The starting design was an antibody Fv directed against an archaeal HTH asnC-type domain-containing protein. Structure-based predictions, rather than experiments, underlie every pose and binding effect described here.

Target sequence: MMDDIDERILQALKENARMTYVDIGRAVGLSEGAVRNRIQALLDSGVIRRFTIEVATSVRVRALIMISVDPSTPTHAVSEAVGRMKVVERIYEITGEYDIAAVVASPSIEGVNRCIEEIRCIEGVERTNTMIVLRTL

Starting Fv: VH: QVQLQQSGPELEKPGASVKISCKASGYTFTSFSMNWVKQSHGKSLEWIGLINPRDGETSYNQKFRGKATLTVDKSSSTAYMDLLSLTSEDSAVYFCARSQKVLLTLKYWGSGTPVTVSS VL: DIELTQSPAIMSASPGEKVTMTCSASSSVKGIHWYQQKSGTSPKRWIYDTSVLSSGVPGRFSGSGSGNSYSLTISSVEAEDDATYYCQQGKDDTLTFGSGTKVEIK

Co-folded model of the target and the binder:
Amino acid sequence: MMDDIDERILQALKENARMTYVDIGRAVGLSEGAVRNRIQALLDSGVIRRFTIEVATSVRVRALIMISVDPSTPTHAVSEAVGRMKVVERIYEITGEYDIAAVVASPSIEGVNRCIEEIRCIEGVERTNTMIVLRTL
Amino acid sequence: QVQLQQSGPELEKPGASVKISCKASGYTFTSFSMNWVKQSHGKSLEWIGLINPRDGETSYNQKFRGKATLTVDKSSSTAYMDLLSLTSEDSAVYFCARSQKVLLTLKYWGSGTPVTVSS
Amino acid sequence: DIELTQSPAIMSASPGEKVTMTCSASSSVKGIHWYQQKSGTSPKRWIYDTSVLSSGVPGRFSGSGSGNSYSLTISSVEAEDDATYYCQQGKDDTLTFGSGTKVEIK
Repeated sequence: MMDDIDERILQALKENARMTYVDIGRAVGLSEGAVRNRIQALLDSGVIRRFTIEVATSVRVRALIMISVDPSTPTHAVSEAVGRMKVVERIYEITGEYDIAAVVASPSIEGVNRCIEEIRCIEGVERTNTMIVLRTL
Repeated sequence: QVQLQQSGPELEKPGASVKISCKASGYTFTSFSMNWVKQSHGKSLEWIGLINPRDGETSYNQKFRGKATLTVDKSSSTAYMDLLSLTSEDSAVYFCARSQKVLLTLKYWGSGTPVTVSS
Repeated sequence: DIELTQSPAIMSASPGEKVTMTCSASSSVKGIHWYQQKSGTSPKRWIYDTSVLSSGVPGRFSGSGSGNSYSLTISSVEAEDDATYYCQQGKDDTLTFGSGTKVEIK
């Protein structure tokens, strides 16, 4: 069970994942060892899914690709196939006009176009609609 | 309706070469890769290689490098496999099969071309 | 190069029995595809991406697994299931087949 101290640890890590366990402990009133044990428990339970980095690149093109799936094909089969593509950063299975939203990133527009062509060849894909991201805030 | 129509049975002598064909219809030929698969005496399946018809790029099972050569003719939507320097170990049924590029799964198969090498 | 080892090589079953066959990879793979082949015919894709049944495949078939270990299960075999089943993986435009599991229905 996650308590108030765990929530405070999570908030500190959201602001700076490189905080030392000693510094987190000062912030929340715990020893280094107690912080380490709580973070390990949060990882083991899946509350913390992963640590990652965010990088800035001035040459990366990002797009949102909306995908409709033929009714006879399981949507998750298409989303799994799309997820194997290296340029795909995130996938959402959604409701409404489309069934899948994929966030893709490529060094170039040509890379986005190749991704679109490959997605259209995936078994079960009916239509795609692509929106180029102009800015990320 | 996707169809892969393979050329007929071949009977050859050791040391000869043979070229077998796989004519594709019912889909955009350049959008999918064509694979070749060997099966000896109803034994296990062995992947030989694939060719991307758009640019002619090939990928081979290392076992078949120097034995098999894959080509395509985009104007006739036909894939070809040349088998060189035939031996009795090349006697098999050879299938063409279309792969989906992302999952590399073989949904559509030709009916197979038997090749018999006898002295 | 990734090797796929299928087990058992041959099995017998009576109609109504549950059967399970395995496909073990020499290193971790993202998923496995399965093919059914009857004597004198081309293989048919049966299950793709580990667990997705191809169109027309009966619901008694299922696939599962992850990493190095995958399986195909028939919950209640029928006479028409008499065939050889092959697993296959693909990575970087390179494909590998397993050696096959022959299922004989008595």

Binder residues carry the prefix H: (heavy) or L: (light), target residues carry none, and numbering is sequential along each chain.

The Fv sat across two target helices and their adjoining loops. In CDR-H3, H:V102 lay against A81, M85 and I122, and H:L103 against A81 and R84, while H:F32 covered C121. E123 formed salt bridges with H:K107 and L:R45 and rested against L:Y48. L:D49 paired with R84 near E80, L:K30 made a backbone hydrogen bond to R84, and L:V52 met P74.

## Variant 1

H:F32->L, L:G31->S and L:D49->G were together predicted to destabilize the complex severely. No reliable pose emerged. The substitutions removed the aromatic ring over C121 and the carboxylate paired with R84, and added a side chain beside R84, but their effects could not be separated.

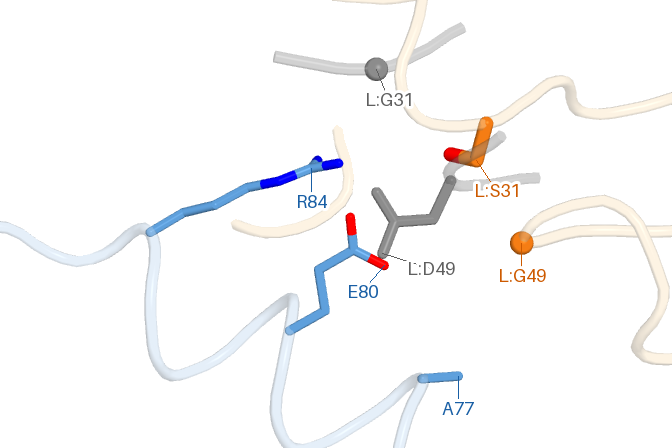
L:D49->G and L:G31->S near A77, E80 and R84, with old side chains gray, new ones orange and target residues blue. In every panel, a dashed line is a polar contact in that particular model; the description keeps to bonds found in a majority of the models.

## Variant 2

With H:V102->D, H:K107->R and L:G31->A, predicted affinity was far lower. The binder could not be placed with confidence. Putting a carboxylate against nonpolar A81, M85 and I122 was a plausible cause, since burying a charge is costly, although the other substitutions may have contributed.

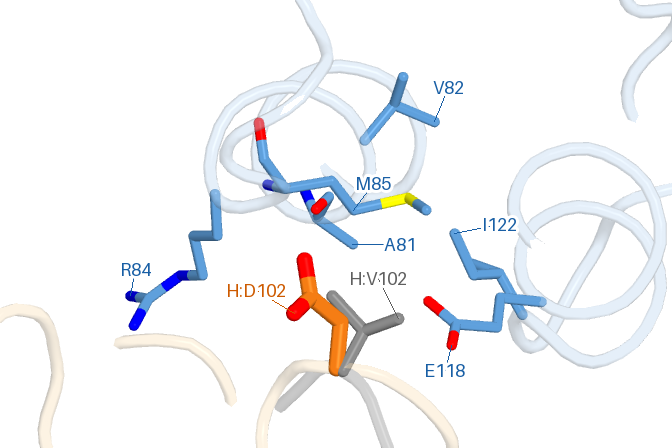
H:V102->D, laid onto the earlier pose, among A81, R84, M85, E118 and I122.

## Variant 3

H:Q100->H with L:D49->T was superior by the score and became the current lead. The glutamine had only grazed the target, whereas the histidine lay against C121 and I122 and hydrogen-bonded to the E118 backbone. L:T49 gave up the R84 salt bridge but met A77 and E80 without the aspartate's likely repulsion from E80. L:G90 gained a backbone hydrogen bond to R84, and H:V102 left A81. Either substitution could have supplied the gain.

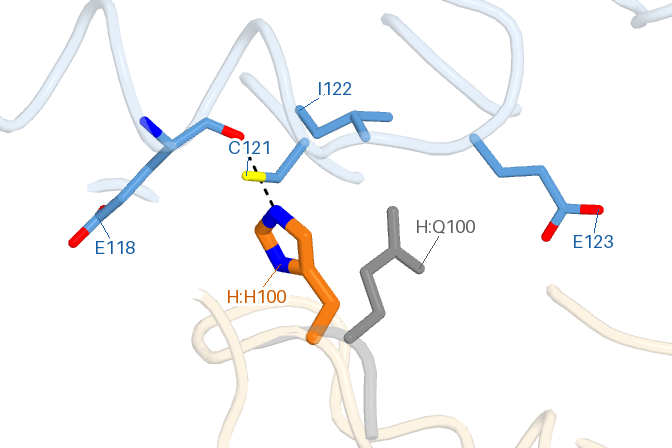
H:Q100->H beside E118, C121, I122 and E123.

## Variant 4

Combining H:H100->F, L:K30->N and L:V52->I left the variant far inferior to the current lead by the score. Its pose was uncertain. Phenylalanine could not reproduce the histidine's hydrogen bond to E118, but the lost charge near E80 and the extra bulk at P74 were also possible causes.

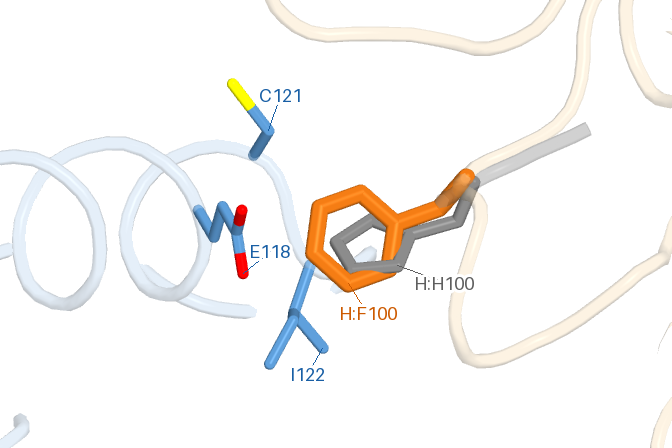
H:H100->F beside E118, C121 and I122.

## Variant 5

H:S31->R, H:H100->Q and H:K107->T lowered predicted affinity. H:R31 reached C121, which serine had only brushed, but H:Q100 kept only the I122 contact, and H:T107 lost the salt bridge to E123. The L:T49 contact with E80 and the L:G90 hydrogen bond also disappeared, while H:V102 regained A81. The lost polar interactions probably outweighed the added contact.

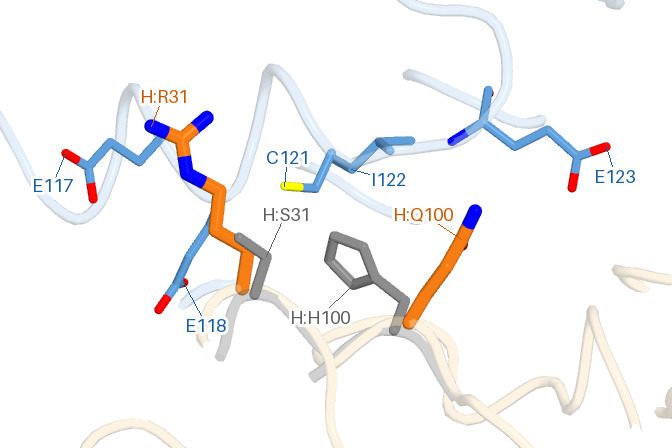
H:H100->Q and H:S31->R near E117, E118, C121, I122 and E123.

## Variant 6

A large destabilization was predicted for H:R54->F with H:H100->R. No dependable pose was obtained. The first substitution removed a salt bridge to E117, and the second put a long, charged side chain where the compact histidine had fitted against C121 and I122, perhaps crowding that site.

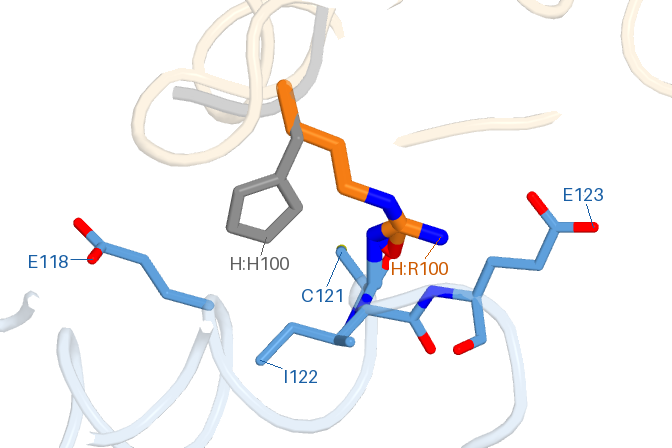
H:H100->R near E118, C121, I122 and E123.

## Variant 7

The variant carrying H:V102->W, H:K107->R and L:K30->E was inferior by the score. Tryptophan kept the valine's contacts with R84 and M85 and added a hydrogen bond to E118, arginine preserved the E123 salt bridge, and L:E30 paired with R84. H:K101 also paired with E118. However, H:H100 lost its hydrogen bond, H:L103 left A81, and H:R54 exchanged its E117 salt bridge for a position near the like-charged R114. The bulky indole may have displaced its neighbours.

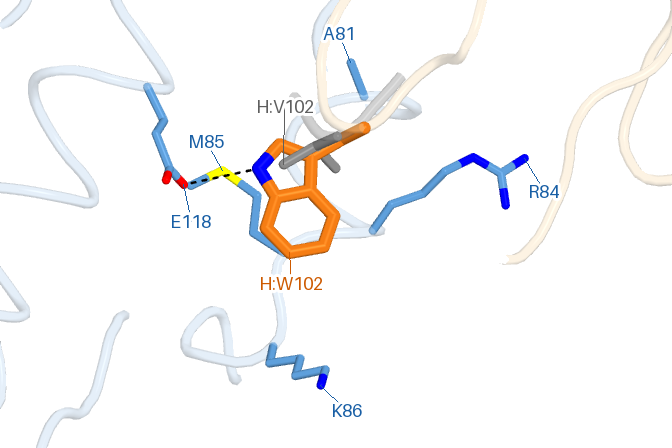
H:V102->W among A81, R84, M85, K86 and E118.

## Variant 8

Predicted affinity was essentially unchanged by H:T28->D, H:S33->H and H:H100->N, so the current lead was retained. Neither CDR-H1 position touched the target consistently, before or after. H:N100 replaced the histidine's contacts with a hydrogen bond to the C121 backbone, suggesting that another compact polar residue could serve here. H:V102 regained A81, and H:L103 lost R84.

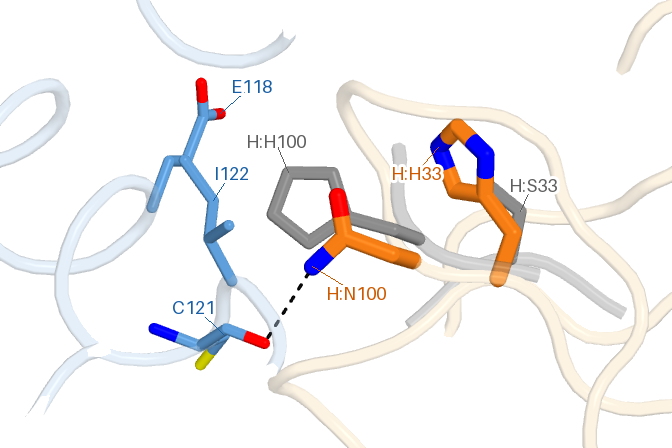
H:H100->N and H:S33->H, shown with E118, C121 and I122.

## Variant 9

H:R54->H, H:L103->V and L:G90->S were predicted to stabilize the complex, and all were carried into the current lead. H:H54 gave up the E117 salt bridge, H:V103 kept A81 but not R84, and L:S90 lost the backbone hydrogen bond to R84. H:V102 also left M85. These losses did not explain the improvement.

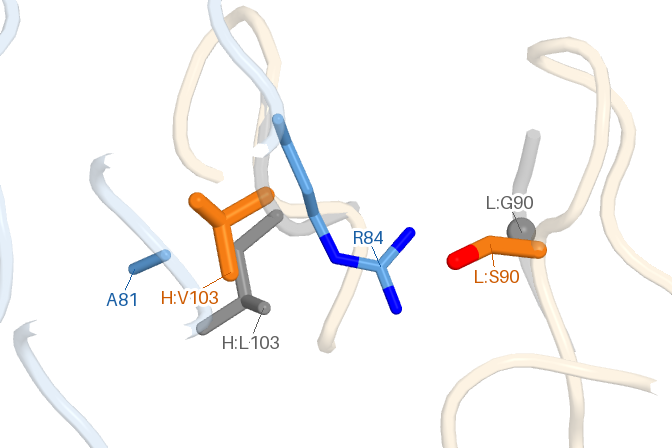
H:L103->V and L:G90->S near A81 and R84.

## Variant 10

Predicted affinity fell sharply with L:Y48->D and L:S51->L. The variant had no trustworthy pose. Aspartate replaced a ring that had lain against E123 with a charge likely to repel it, while leucine added bulk where serine had skimmed H76.

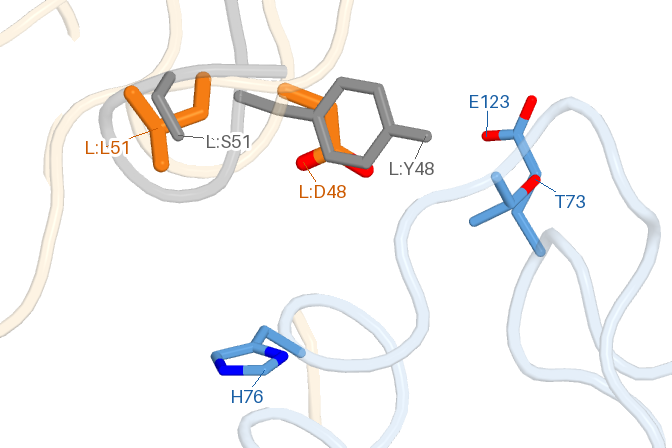
L:Y48->D and L:S51->L near T73, H76 and E123.

## Variant 11

H:V103->L, L:Y48->W and L:T49->Y were together about level with the current lead by the score, and were not kept. L:W48 added T73 to the E123 contact, and L:Y49 lay along P74, H76 and A77 instead of A77 and E80. H:H54 hydrogen-bonded to R114, and H:K101 paired with E118. H:L103 only brushed A81, which valine had contacted firmly, so gains and losses may have cancelled.

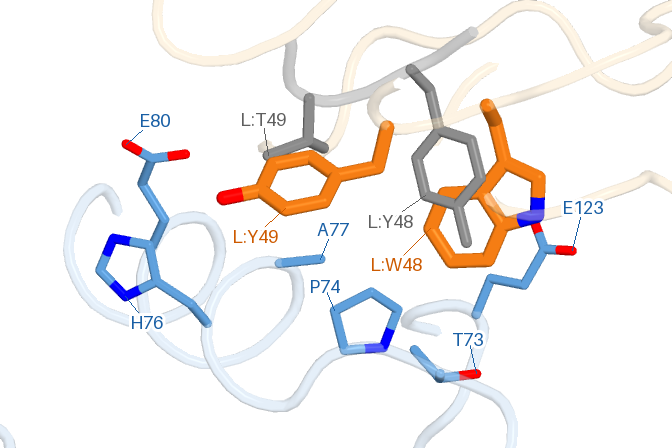
L:T49->Y and L:Y48->W near T73, P74, H76, A77, E80 and E123.

## Variant 12

H:S31->I, H:N52->D and L:T49->Y raised predicted affinity, and this variant became the current lead. Isoleucine lay against E118 and C121, where serine had made little contact. L:Y49 covered T73, P74 and A77 and hydrogen-bonded to the E123 backbone, using both its ring and its hydroxyl. Position H:52 still had no consistent partner.

The pose shifted: H:E57 paired with K86, H:K101 paired with E118 and H:H54 met R114, while H:V103 left A81 and L:V52 left P74. Because the same tyrosine had brought no net gain in variant 11, any benefit from it probably depended on its surroundings.

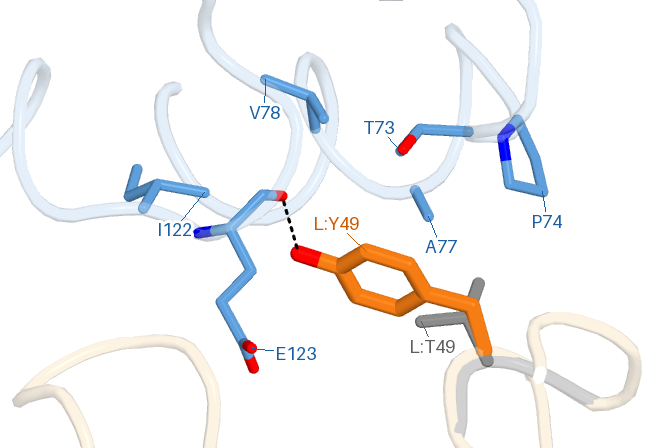
L:T49->Y, with the old binder laid onto the new pose, near T73, P74, A77, V78, I122 and E123.

## Variant 13

The pair H:E57->D and H:V103->L was predicted to destabilize the complex. Aspartate, one methylene shorter than glutamate, lost the K86 salt bridge. Leucine only grazed A81 and I122, whereas valine had sat firmly against I122. Both losses plausibly contributed.

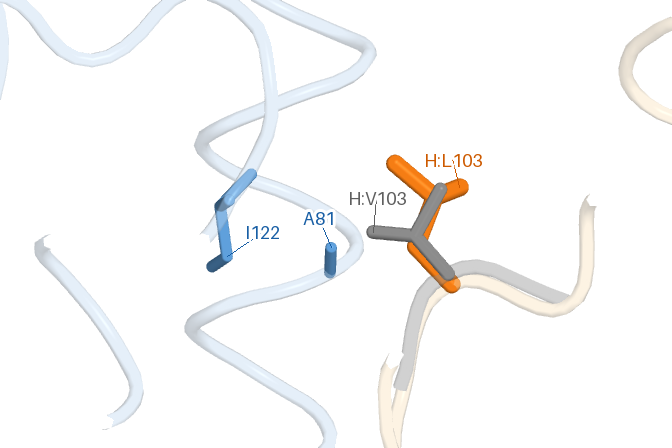
H:V103->L near A81 and I122.

## Variant 14

H:G56->R with L:Y48->W left predicted affinity about the same, and the current lead stood. The arginine found no lasting partner, and tryptophan lay against E123 as tyrosine had. L:V52 regained P74, but L:Y49 lost its hydrogen bond to the E123 backbone.

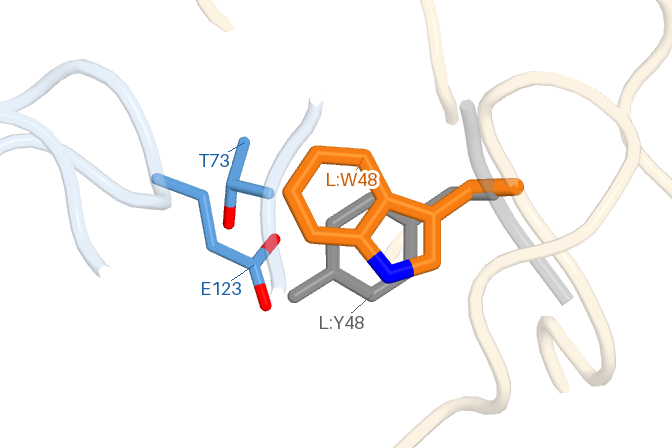
L:Y48->W beside T73 and E123.

## The resulting design

Variant 12 was the best overall, with a confidently modelled interface and a predicted affinity far above that of the starting design. It carried H:S31->I, H:N52->D, H:R54->H, H:Q100->H, H:L103->V, L:D49->Y and L:G90->S.

Final Fv: VH: QVQLQQSGPELEKPGASVKISCKASGYTFTIFSMNWVKQSHGKSLEWIGLIDPHDGETSYNQKFRGKATLTVDKSSSTAYMDLLSLTSEDSAVYFCARSHKVVLTLKYWGSGTPVTVSS VL: DIELTQSPAIMSASPGEKVTMTCSASSSVKGIHWYQQKSGTSPKRWIYYTSVLSSGVPGRFSGSGSGNSYSLTISSVEAEDDATYYCQQSKDDTLTFGSGTKVEIK

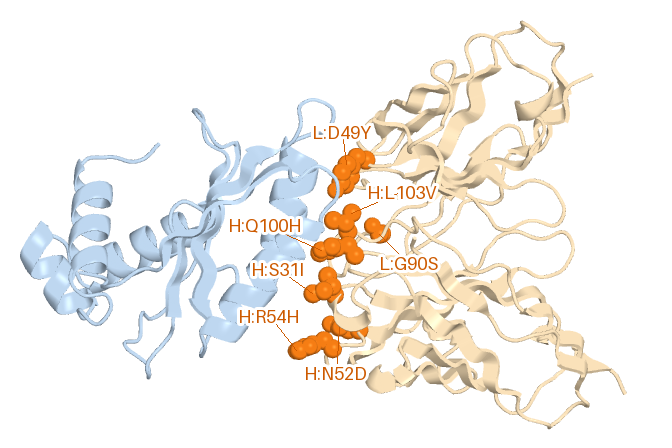
The final complex, with the target pale blue, the binder pale orange and side chains that differ from the start as orange spheres.

## What the target wants from a binder

Substitutions were always tested in groups, so preferences at single positions remained inferences. At the centre, the predictions favored nonpolar side chains: H:I31 and H:F32 over C121, H:V102 against A81, R84 and M85, and H:V103 against I122. They also favored a compact polar residue at H:100 that could hydrogen-bond to the target backbone, with histidine retained and asparagine apparently tolerated.

Around this centre, they favored complementary charges: H:K107 and L:R45 at E123, H:K101 at E118, L:K30 at E80, and H:E57 at K86, with H:H54 resting against R114. Aromatic rings suited the edge, with tyrosine or tryptophan at L:48 against E123 and, in the final pose, L:Y49 along T73, P74 and A77.

The predictions argued against aspartate at H:102 or L:48, tryptophan at H:102, phenylalanine or arginine at H:100, and side chains at H:57 or H:107 too short to keep their salt bridges.